# Side-chain substitutions in a minibinder for a universal stress protein

A phenylalanine in the N-terminal loop of the target, a universal stress protein from Paenibacillus, marked the site addressed by a 63-residue minibinder. Every structure and binding outcome described here was predicted by computer, and none was measured.

Target sequence: MLMLFRHILAAYDGSVQAKRALEKSVQMVDSCSGTKLTVIHAVNLYPLAAGDIMIAPTDAMSESALKRGEELLEEARLYTEGLCRVNTEMIHGSPSKVIIQQAAERGCDLIVVGSRGLGPIQGAMLGSVSRYVVQYAKVPVLVIK

Starting binder sequence: MRRRREESARALHEALRLAHRLQRSGEPPPAALRHMRFDVPDLGGRLEIRYNEADGYYEAVLR

Co-folded model of the target and the binder:
């Protein structure tokens, strides 16, 4: 059996498109025996910035974001149940940068993203995270609509 | 079943590598691109390589 991808990174934020992307990633791992799958949820604990000023989150905001992230990782774990080479991780930082940095650090040879995230959805346009990833990733990117 | 799955995996791999090469090179979209079809029945769809003229990037999209 030819192993065409060694390590796939799937980005997950719980959106419909991200769920589809994760499902397709699972199908690809089953097709490529021995392929590793890493599922990343990026949590940005500093979502507010005004120019040169970072606005620190409150303890309550941090707890809420981390709890939601843990719930999303449990969802991802259920989608990937039964795979032998999978891990799910929550990484702190801006989603677009986290995805690119983590793919490079782990030696991933494919990134899988949904076309849009959790925001309001307009037509077939890519969301800002997936557009950034497509433009700046150093490995192939598969976009799931 | 195994042969079709391997053929789909190779088609997907070829298309993704092409899209990435085009994206990294910055070359204008070749005319042949719109005639290239990448069927991926194991994933229930077709992979398309698209060029976004407004923003100037290539994307590989599974539909």
């Amino acid at each position: 059996m030819l192993m065409l991808f060694r390590h796939i990174l799937a980005a997950y934020d719980g959106s419909v498109q991200a769920k589809r992307a994760l499902e397709k990633s699972v199908q690809m791992v089953d097709s490529c025996s021995g392929t590793k799958l890493t599922v990343i949820h990026a949590v940005n604990l500093y979502p507010l910035a005004a120019g040169d000023i970072m606005i620190a989150p409150t303890d309550a905001m941090s707890e809420s974001a981390l709890k939601r992230g843990e719930e999303l990782l449990e969802e991802a774990r259920l989608y990937t149940e039964g795979l032998c080479r999978v891990n799910t991780e929550m990484i702190h930082g801006s989603p677009s940068k986290v995805i690119i940095q983590q793919a490079a650090e782990r030696g991933c040879d494919l990134i899988v993203v949904g076309s849009r995230g959790l925001g309001p959805i307009q037509g077939a346009m890519l969301g800002s995270v997936s557009r950034y990833v497509v433009q700046y990733a150093k490995v192939p990117v598969l976009v799931i609509k | 079943m195994r042969r079709r799955r391997e053929e789909s995996a190779r088609a997907l791999h070829e298309a993704l590598r092409l899209a990435h090469r085009l994206q990294r090179s910055g070359e204008p979209p070749p005319a042949a691109l719109r005639h290239m079809r990448f069927d991926v029945p194991d994933l229930g769809g077709r992979l398309e390589i698209r060029y976004n003229e407004a923003d100037g990037y290539y994307e590989a999209v599974l539909r």

The binder's first helix lay across that phenylalanine, target F5, while its third strand paired with the target's backbone at V143. Each variant carried one substitution in the best design so far, called the template.

## 1. Q23N

Binder Q23, in helix 1, only grazed target V134 and Q135. Shortening it to asparagine was predicted to weaken binding, and the complex could not be modelled with confidence. Since the amide was retained, glutamine's reach may have mattered.

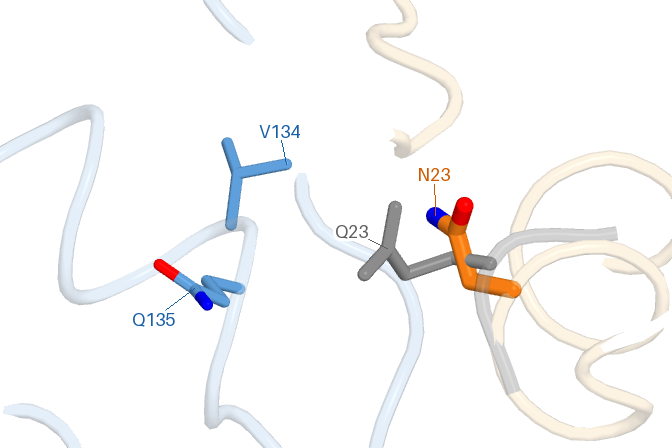
Q23N beside target V134 and Q135, with the old side chain gray, the new one orange and target residues blue. Only one of the repeated predictions is pictured each time, with dashes for its possible hydrogen bonds; only those that persist from model to model count as bonds in the text.

## 2. H13T

Threonine replaced H13 of helix 1, which rested against target L4 and F5 and hydrogen-bonded to the L4 backbone. Predicted binding was essentially unchanged, and the template was retained. T13 kept only the F5 contact, suggesting that the hydrogen bond was dispensable.

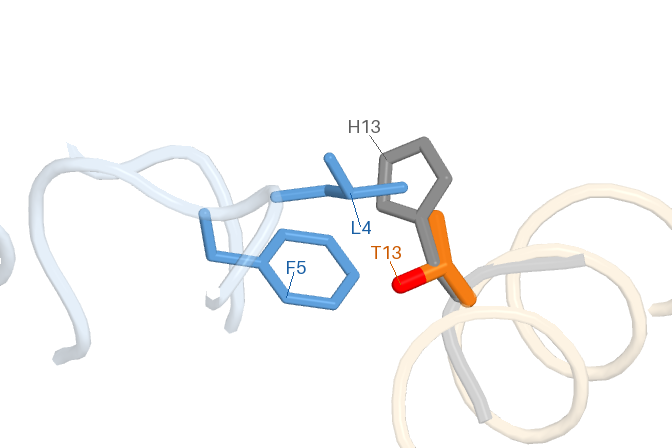
H13T with target L4 and F5.

## 3. L16I

L16 in helix 1, nestled against target F5, L110 and L142, was exchanged for isoleucine. Predicted binding was far weaker, and no reliable pose emerged. Isoleucine is also hydrophobic but branches nearer the backbone, so it may have fitted both this patch and the helix less well.

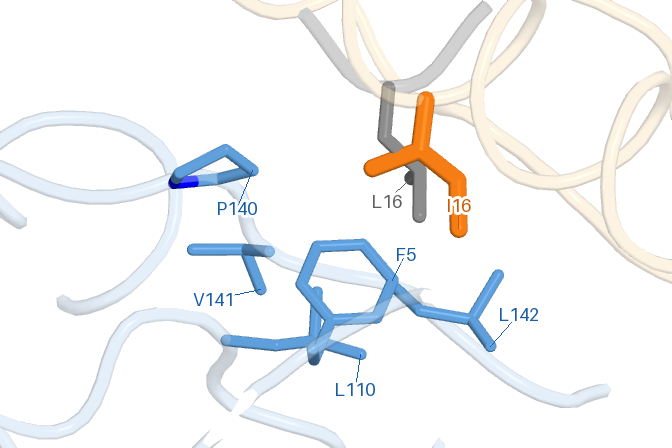
L16I among target F5, L110, P140, V141 and L142.

## 4. L62Y

Tyrosine replaced L62 of strand 3, which lay against target K24 and I144 and shared a backbone hydrogen bond with V143. The variant was a poorer predicted binder, and its placement was uncertain. The aromatic ring was perhaps too bulky beside the paired strands.

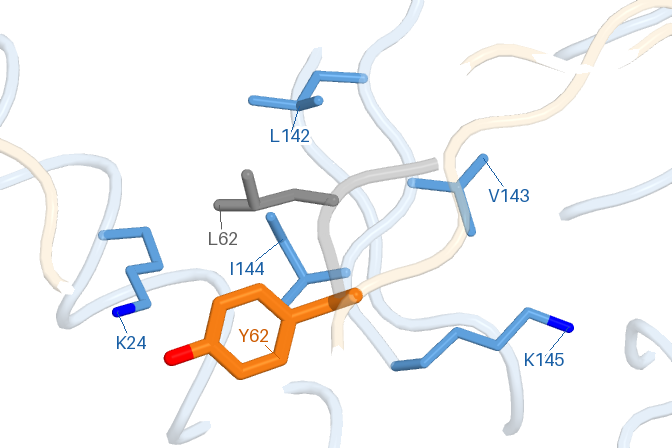
L62Y overlaid on the template's pose, with target K24 and L142 through K145.

## 5. R5K

R5 in helix 1 donated a hydrogen bond to the backbone of target Q27. Substituting lysine was computed to be neutral and was not carried forward. K5 made no persistent contact, so that bond probably contributed little.

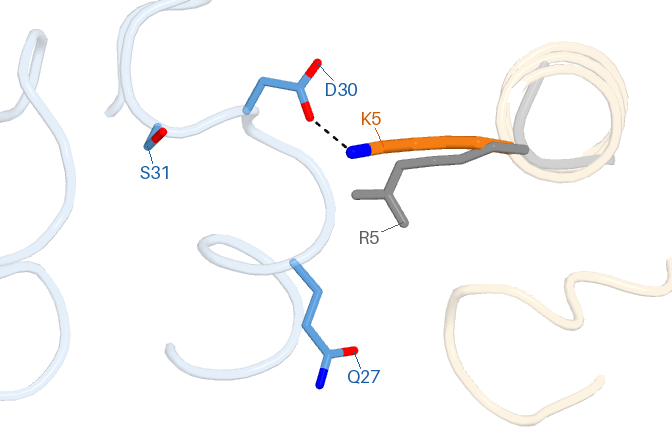
R5K near target Q27, D30 and S31.

## 6. Q23A

Alanine removed the amide of binder Q23, at the fringe of target V134 and Q135. The substitution was computed to be strongly unfavorable, leaving no dependable model of the complex. Together with Q23N, this suggested that both length and polarity mattered, although glutamine's faint contacts did not explain so large an effect.

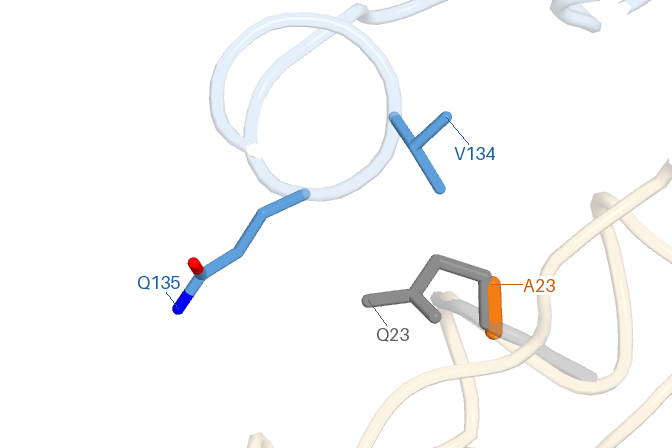
Q23A with target V134 and Q135.

## 7. L62S

Binder L62, which leaned on target K24 and I144, was changed to serine. This was predicted to weaken binding greatly, and the binder could not be placed reliably. A small polar group would bury little surface, so the serine and tyrosine results together pointed to a medium-sized hydrophobic side chain.

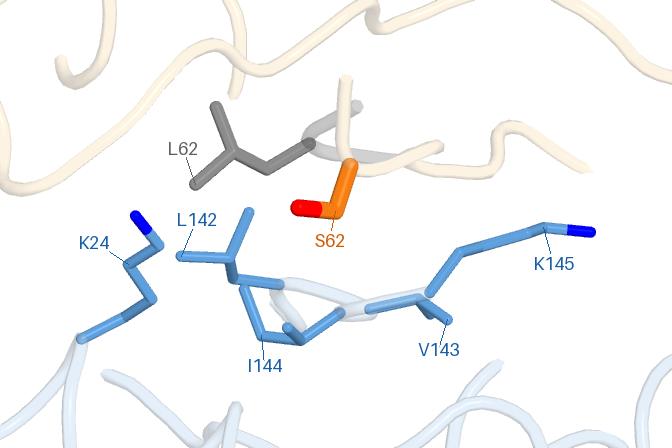
L62S superimposed on the template's pose, beside target K24 and L142 through K145.

## 8. D42Q

D42, in a binder loop that brushed target Q27, became glutamine. Predicted binding was stronger, and this variant became the template. Q42 only skimmed target Q27 and M28, but binder L62 gained a backbone hydrogen bond with target K145. Removing the charge may have let the binder settle into fuller strand pairing.

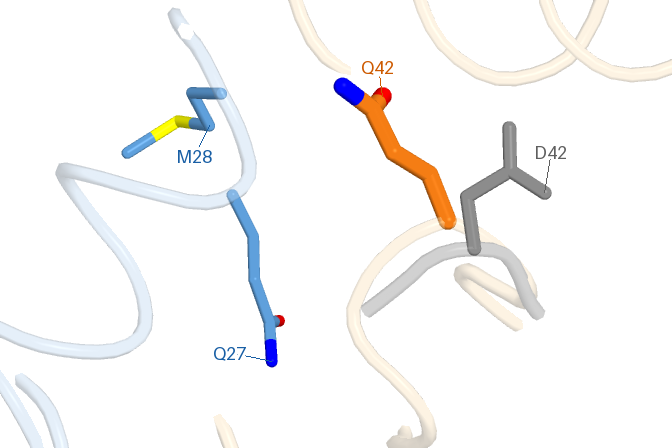
D42Q beside target Q27 and M28.

## 9. L12E

Glutamate replaced L12 of helix 1, which rested on target M28. The result was a far poorer predicted binder with no well-defined pose. Burying a carboxylate beside methionine would cost hydration without supplying a partner charge, a plausible part of the penalty.

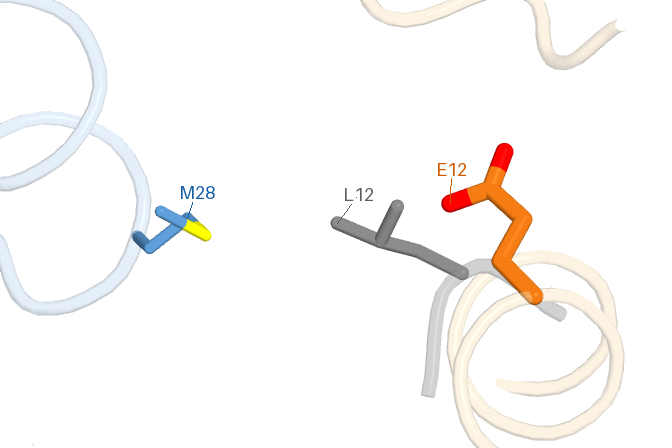
L12E laid onto the template's pose, with target M28.

## 10. L12I

The same leucine, next to target M28, was changed to isoleucine. Predicted binding was much weaker, and I12 held no lasting contact with the target. Hydrophobicity alone was apparently insufficient. Leucine's shape and greater helix propensity may have helped to position helix 1.

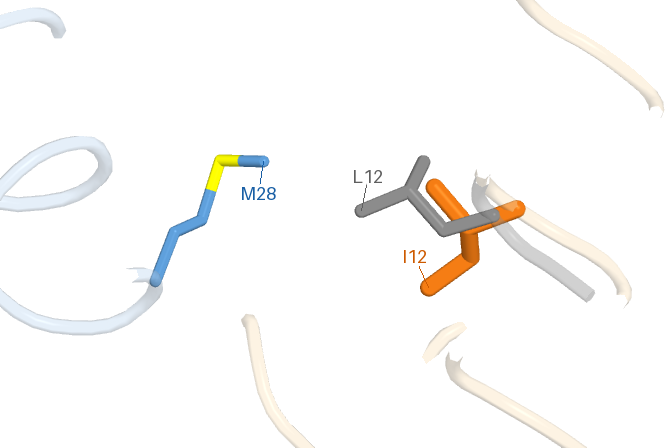
L12I next to target M28.

## 11. R10E

Glutamate reversed the charge of R10 in helix 1, which lightly touched target L2 and L4. Predicted binding stayed about the same, so the template stood. E10 settled against L2 and L4, while binder L12 lost its packing with target M28. These changes may have cancelled, or both may have been minor.

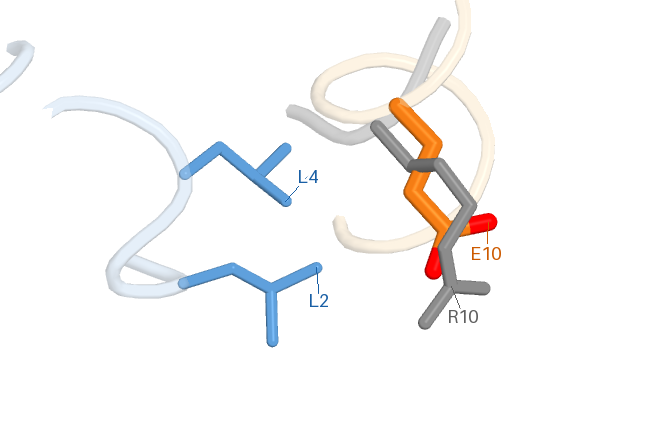
R10E with target L2 and L4.

## 12. Y58R

Y58 in strand 3, in marginal contact with target V134, was replaced by arginine. The substitution was computed to be highly unfavorable. R58 touched V134 just as faintly, so the contacts offered no explanation. The aromatic ring may instead have supported the binder's own fold.

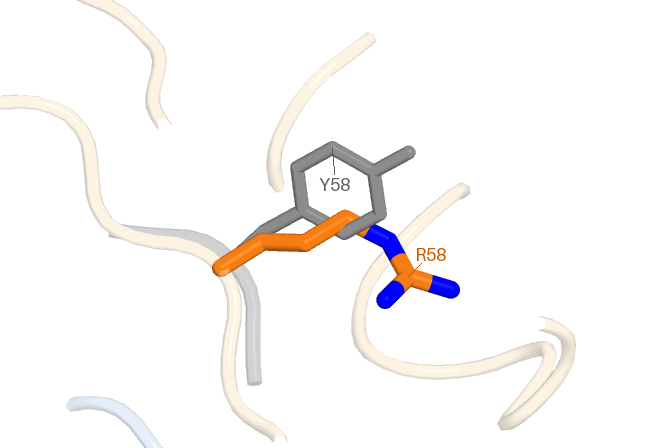
Y58R, with no target residue near enough to be drawn.

## 13. L43T

Threonine replaced the binder's loop residue L43, which lay over target Q27 and M28 and hydrogen-bonded through its backbone to K24. This was predicted to weaken binding substantially.

T43 kept the hydrogen bond but packed against K24 instead. Binder L12 also lost its packing with M28, and binder R50 came near the similarly charged target K145. The shorter, more polar side chain probably covered the target helix poorly and let the binder shift.

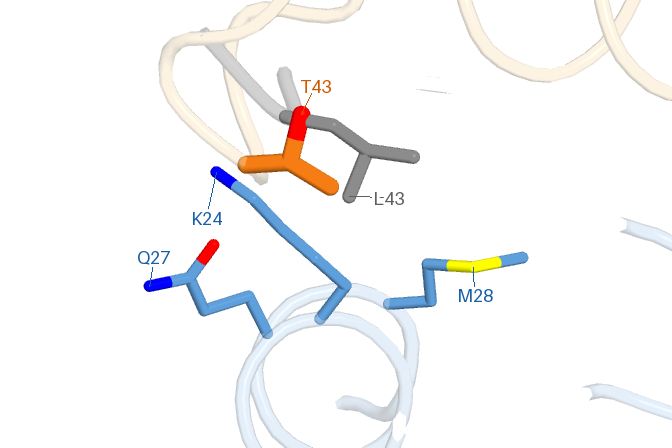
L43T with target K24, Q27 and M28.

## 14. R5E

In the current template, binder R5 formed a salt bridge with target D30. With glutamate in its place, predicted binding was weaker. E5 found no stable partner, and binder L12 no longer packed against target M28. Because lysine had been tolerated in the earlier template, a negative charge near D30 was the likely liability.

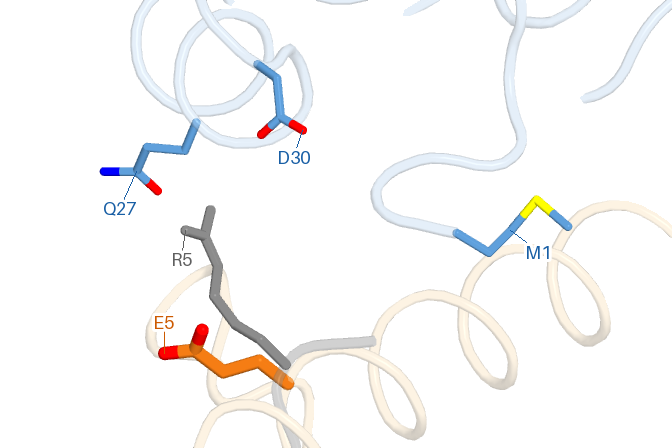
R5E near target M1, Q27 and D30.

## 15. A9L

A9 in helix 1, which scarcely reached target L4, was enlarged to leucine. The variant was a better predicted binder and became the template, with D42Q retained.

L9 still only grazed L4, so the contacts left the gain unexplained. Binder L12 lost its packing with target M28 here too, which suggested that this loss alone had not caused the earlier penalties.

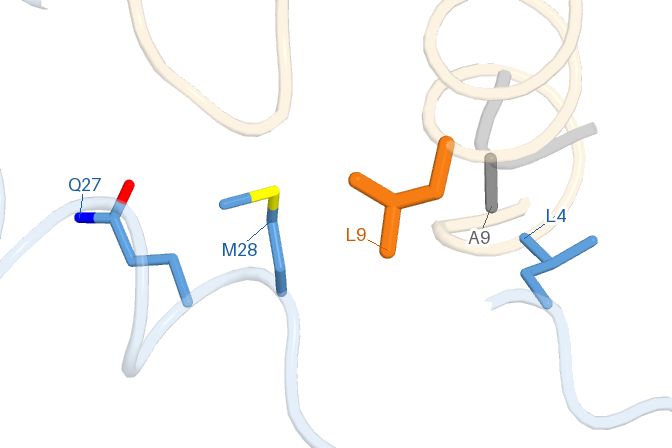
A9L with target L4, Q27 and M28.

## 16. E59F

Phenylalanine replaced E59 of strand 3, which lay against target L126. The substitution was predicted to strengthen binding and joined D42Q and A9L in the template.

F59 packed against target M125, L126 and V134. Binder V61 also gained contact with M125, and binder Q23 settled onto target Q135. An aromatic ring probably suited this hydrophobic patch because it could cover nonpolar surface without the cost of dehydrating a charge.

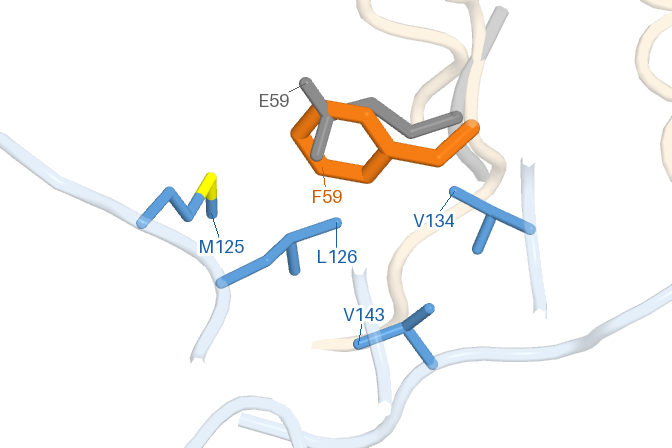
E59F among target M125, L126, V134 and V143.

## 17. L62I

Isoleucine replaced binder L62, which contacted target K24 and I144 and paired with the backbone of V143 and K145. The substitution was computed to be roughly neutral, and leucine was kept.

I62 preserved the pairing but rested on target L142. Binder D55 gained a salt bridge with target R131, while binder F59 and V61 lost their packing with target M125. Unlike tyrosine or serine, isoleucine apparently offered suitable size and hydrophobicity, and its branching is well accommodated in strands.

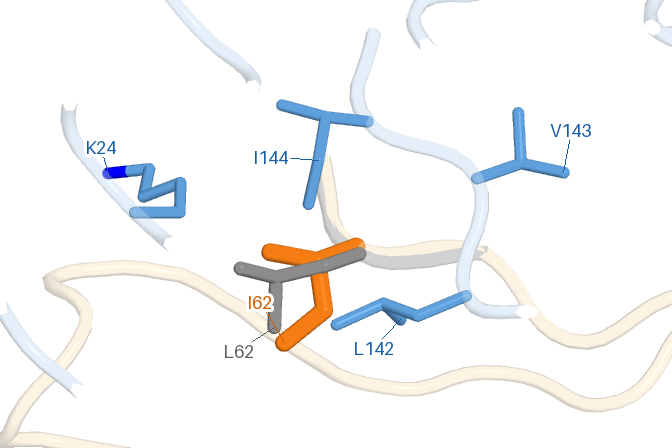
L62I with target K24, L142, V143 and I144.

## 18. E6D

E6 in helix 1, which leaned on target L2, was shortened to aspartate. Predicted binding hardly changed, and the template remained. D6 only brushed L2, implying that close packing there added little.

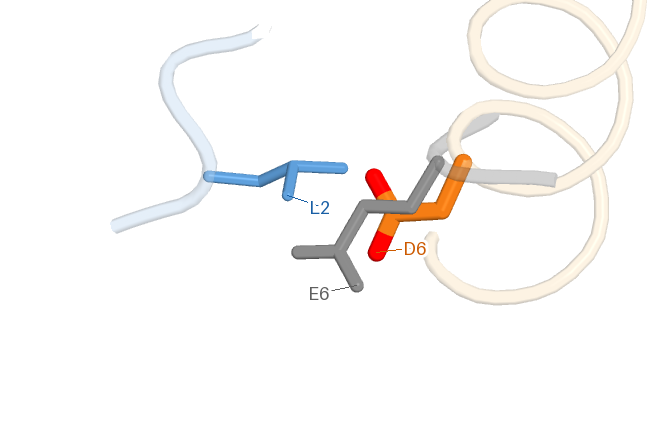
E6D beside target L2.

## 19. E6K

Lysine reversed the charge of binder E6, beside target L2. The variant was a comparable predicted binder and was not adopted. K6 had no consistent target contact, so neither charge nor packing appeared important at this position.

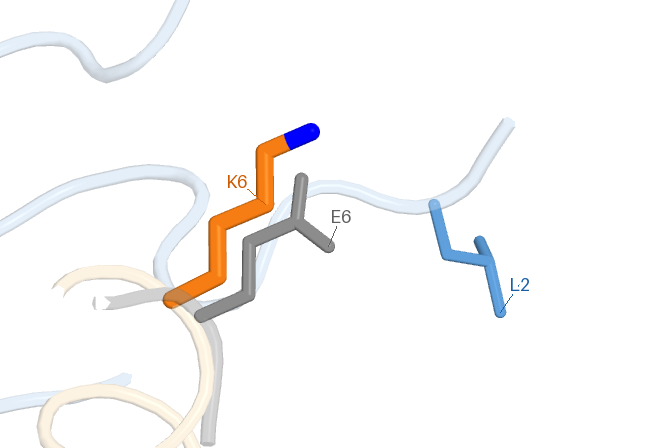
E6K beside target L2.

## The final design and what the predictions favored

The best design combined A9L, D42Q and E59F. It was a far better predicted binder than the starting design, and its interface was modelled with confidence.

Final binder sequence: MRRRREESLRALHEALRLAHRLQRSGEPPPAALRHMRFDVPQLGGRLEIRYNEADGYYFAVLR

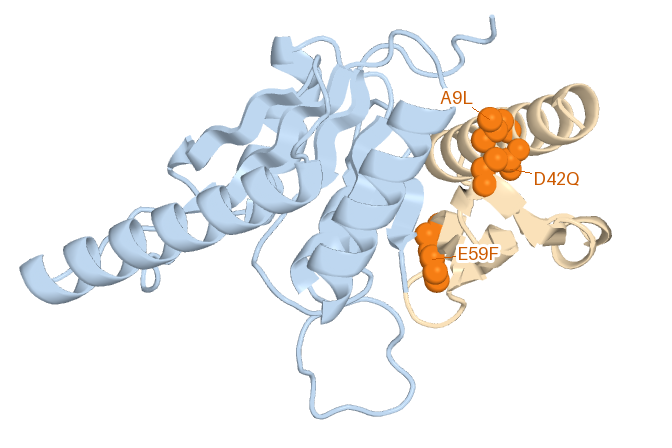
The final complex, with the target pale blue, the binder pale orange and side chains that differ from the start as orange spheres.

Along the binder's helix 1, the predictions favored leucine at position 16, against target F5, L110 and L142, and also at positions 9 and 12, where direct contacts did not account for the preference. Glutamine was preferred to shorter residues at 23. Binder H20 hydrogen-bonded to the backbone of target K138 and V139 but was never varied, while positions 6, 10 and 13 tolerated the substitutions tried.

In strand 3, the favored arrangement paired the backbone of binder residues 60 and 62 with the target around V143 and K145. It placed phenylalanine at 59, over target M125, L126 and V134, and leucine or isoleucine at 62. Binder Y57, also unvaried, covered the adjoining surface. In the binder's loop, glutamine was preferred to aspartate at 42, and leucine to threonine at 43, against target Q27 and M28.

The predictions argued against isoleucine at binder positions 12 and 16, glutamate at 5 and 12, arginine in place of Y58, and either a bulky aromatic or a small polar residue at 62. Overall, they favored a paired strand flanked by hydrophobic side chains of closely matched shape.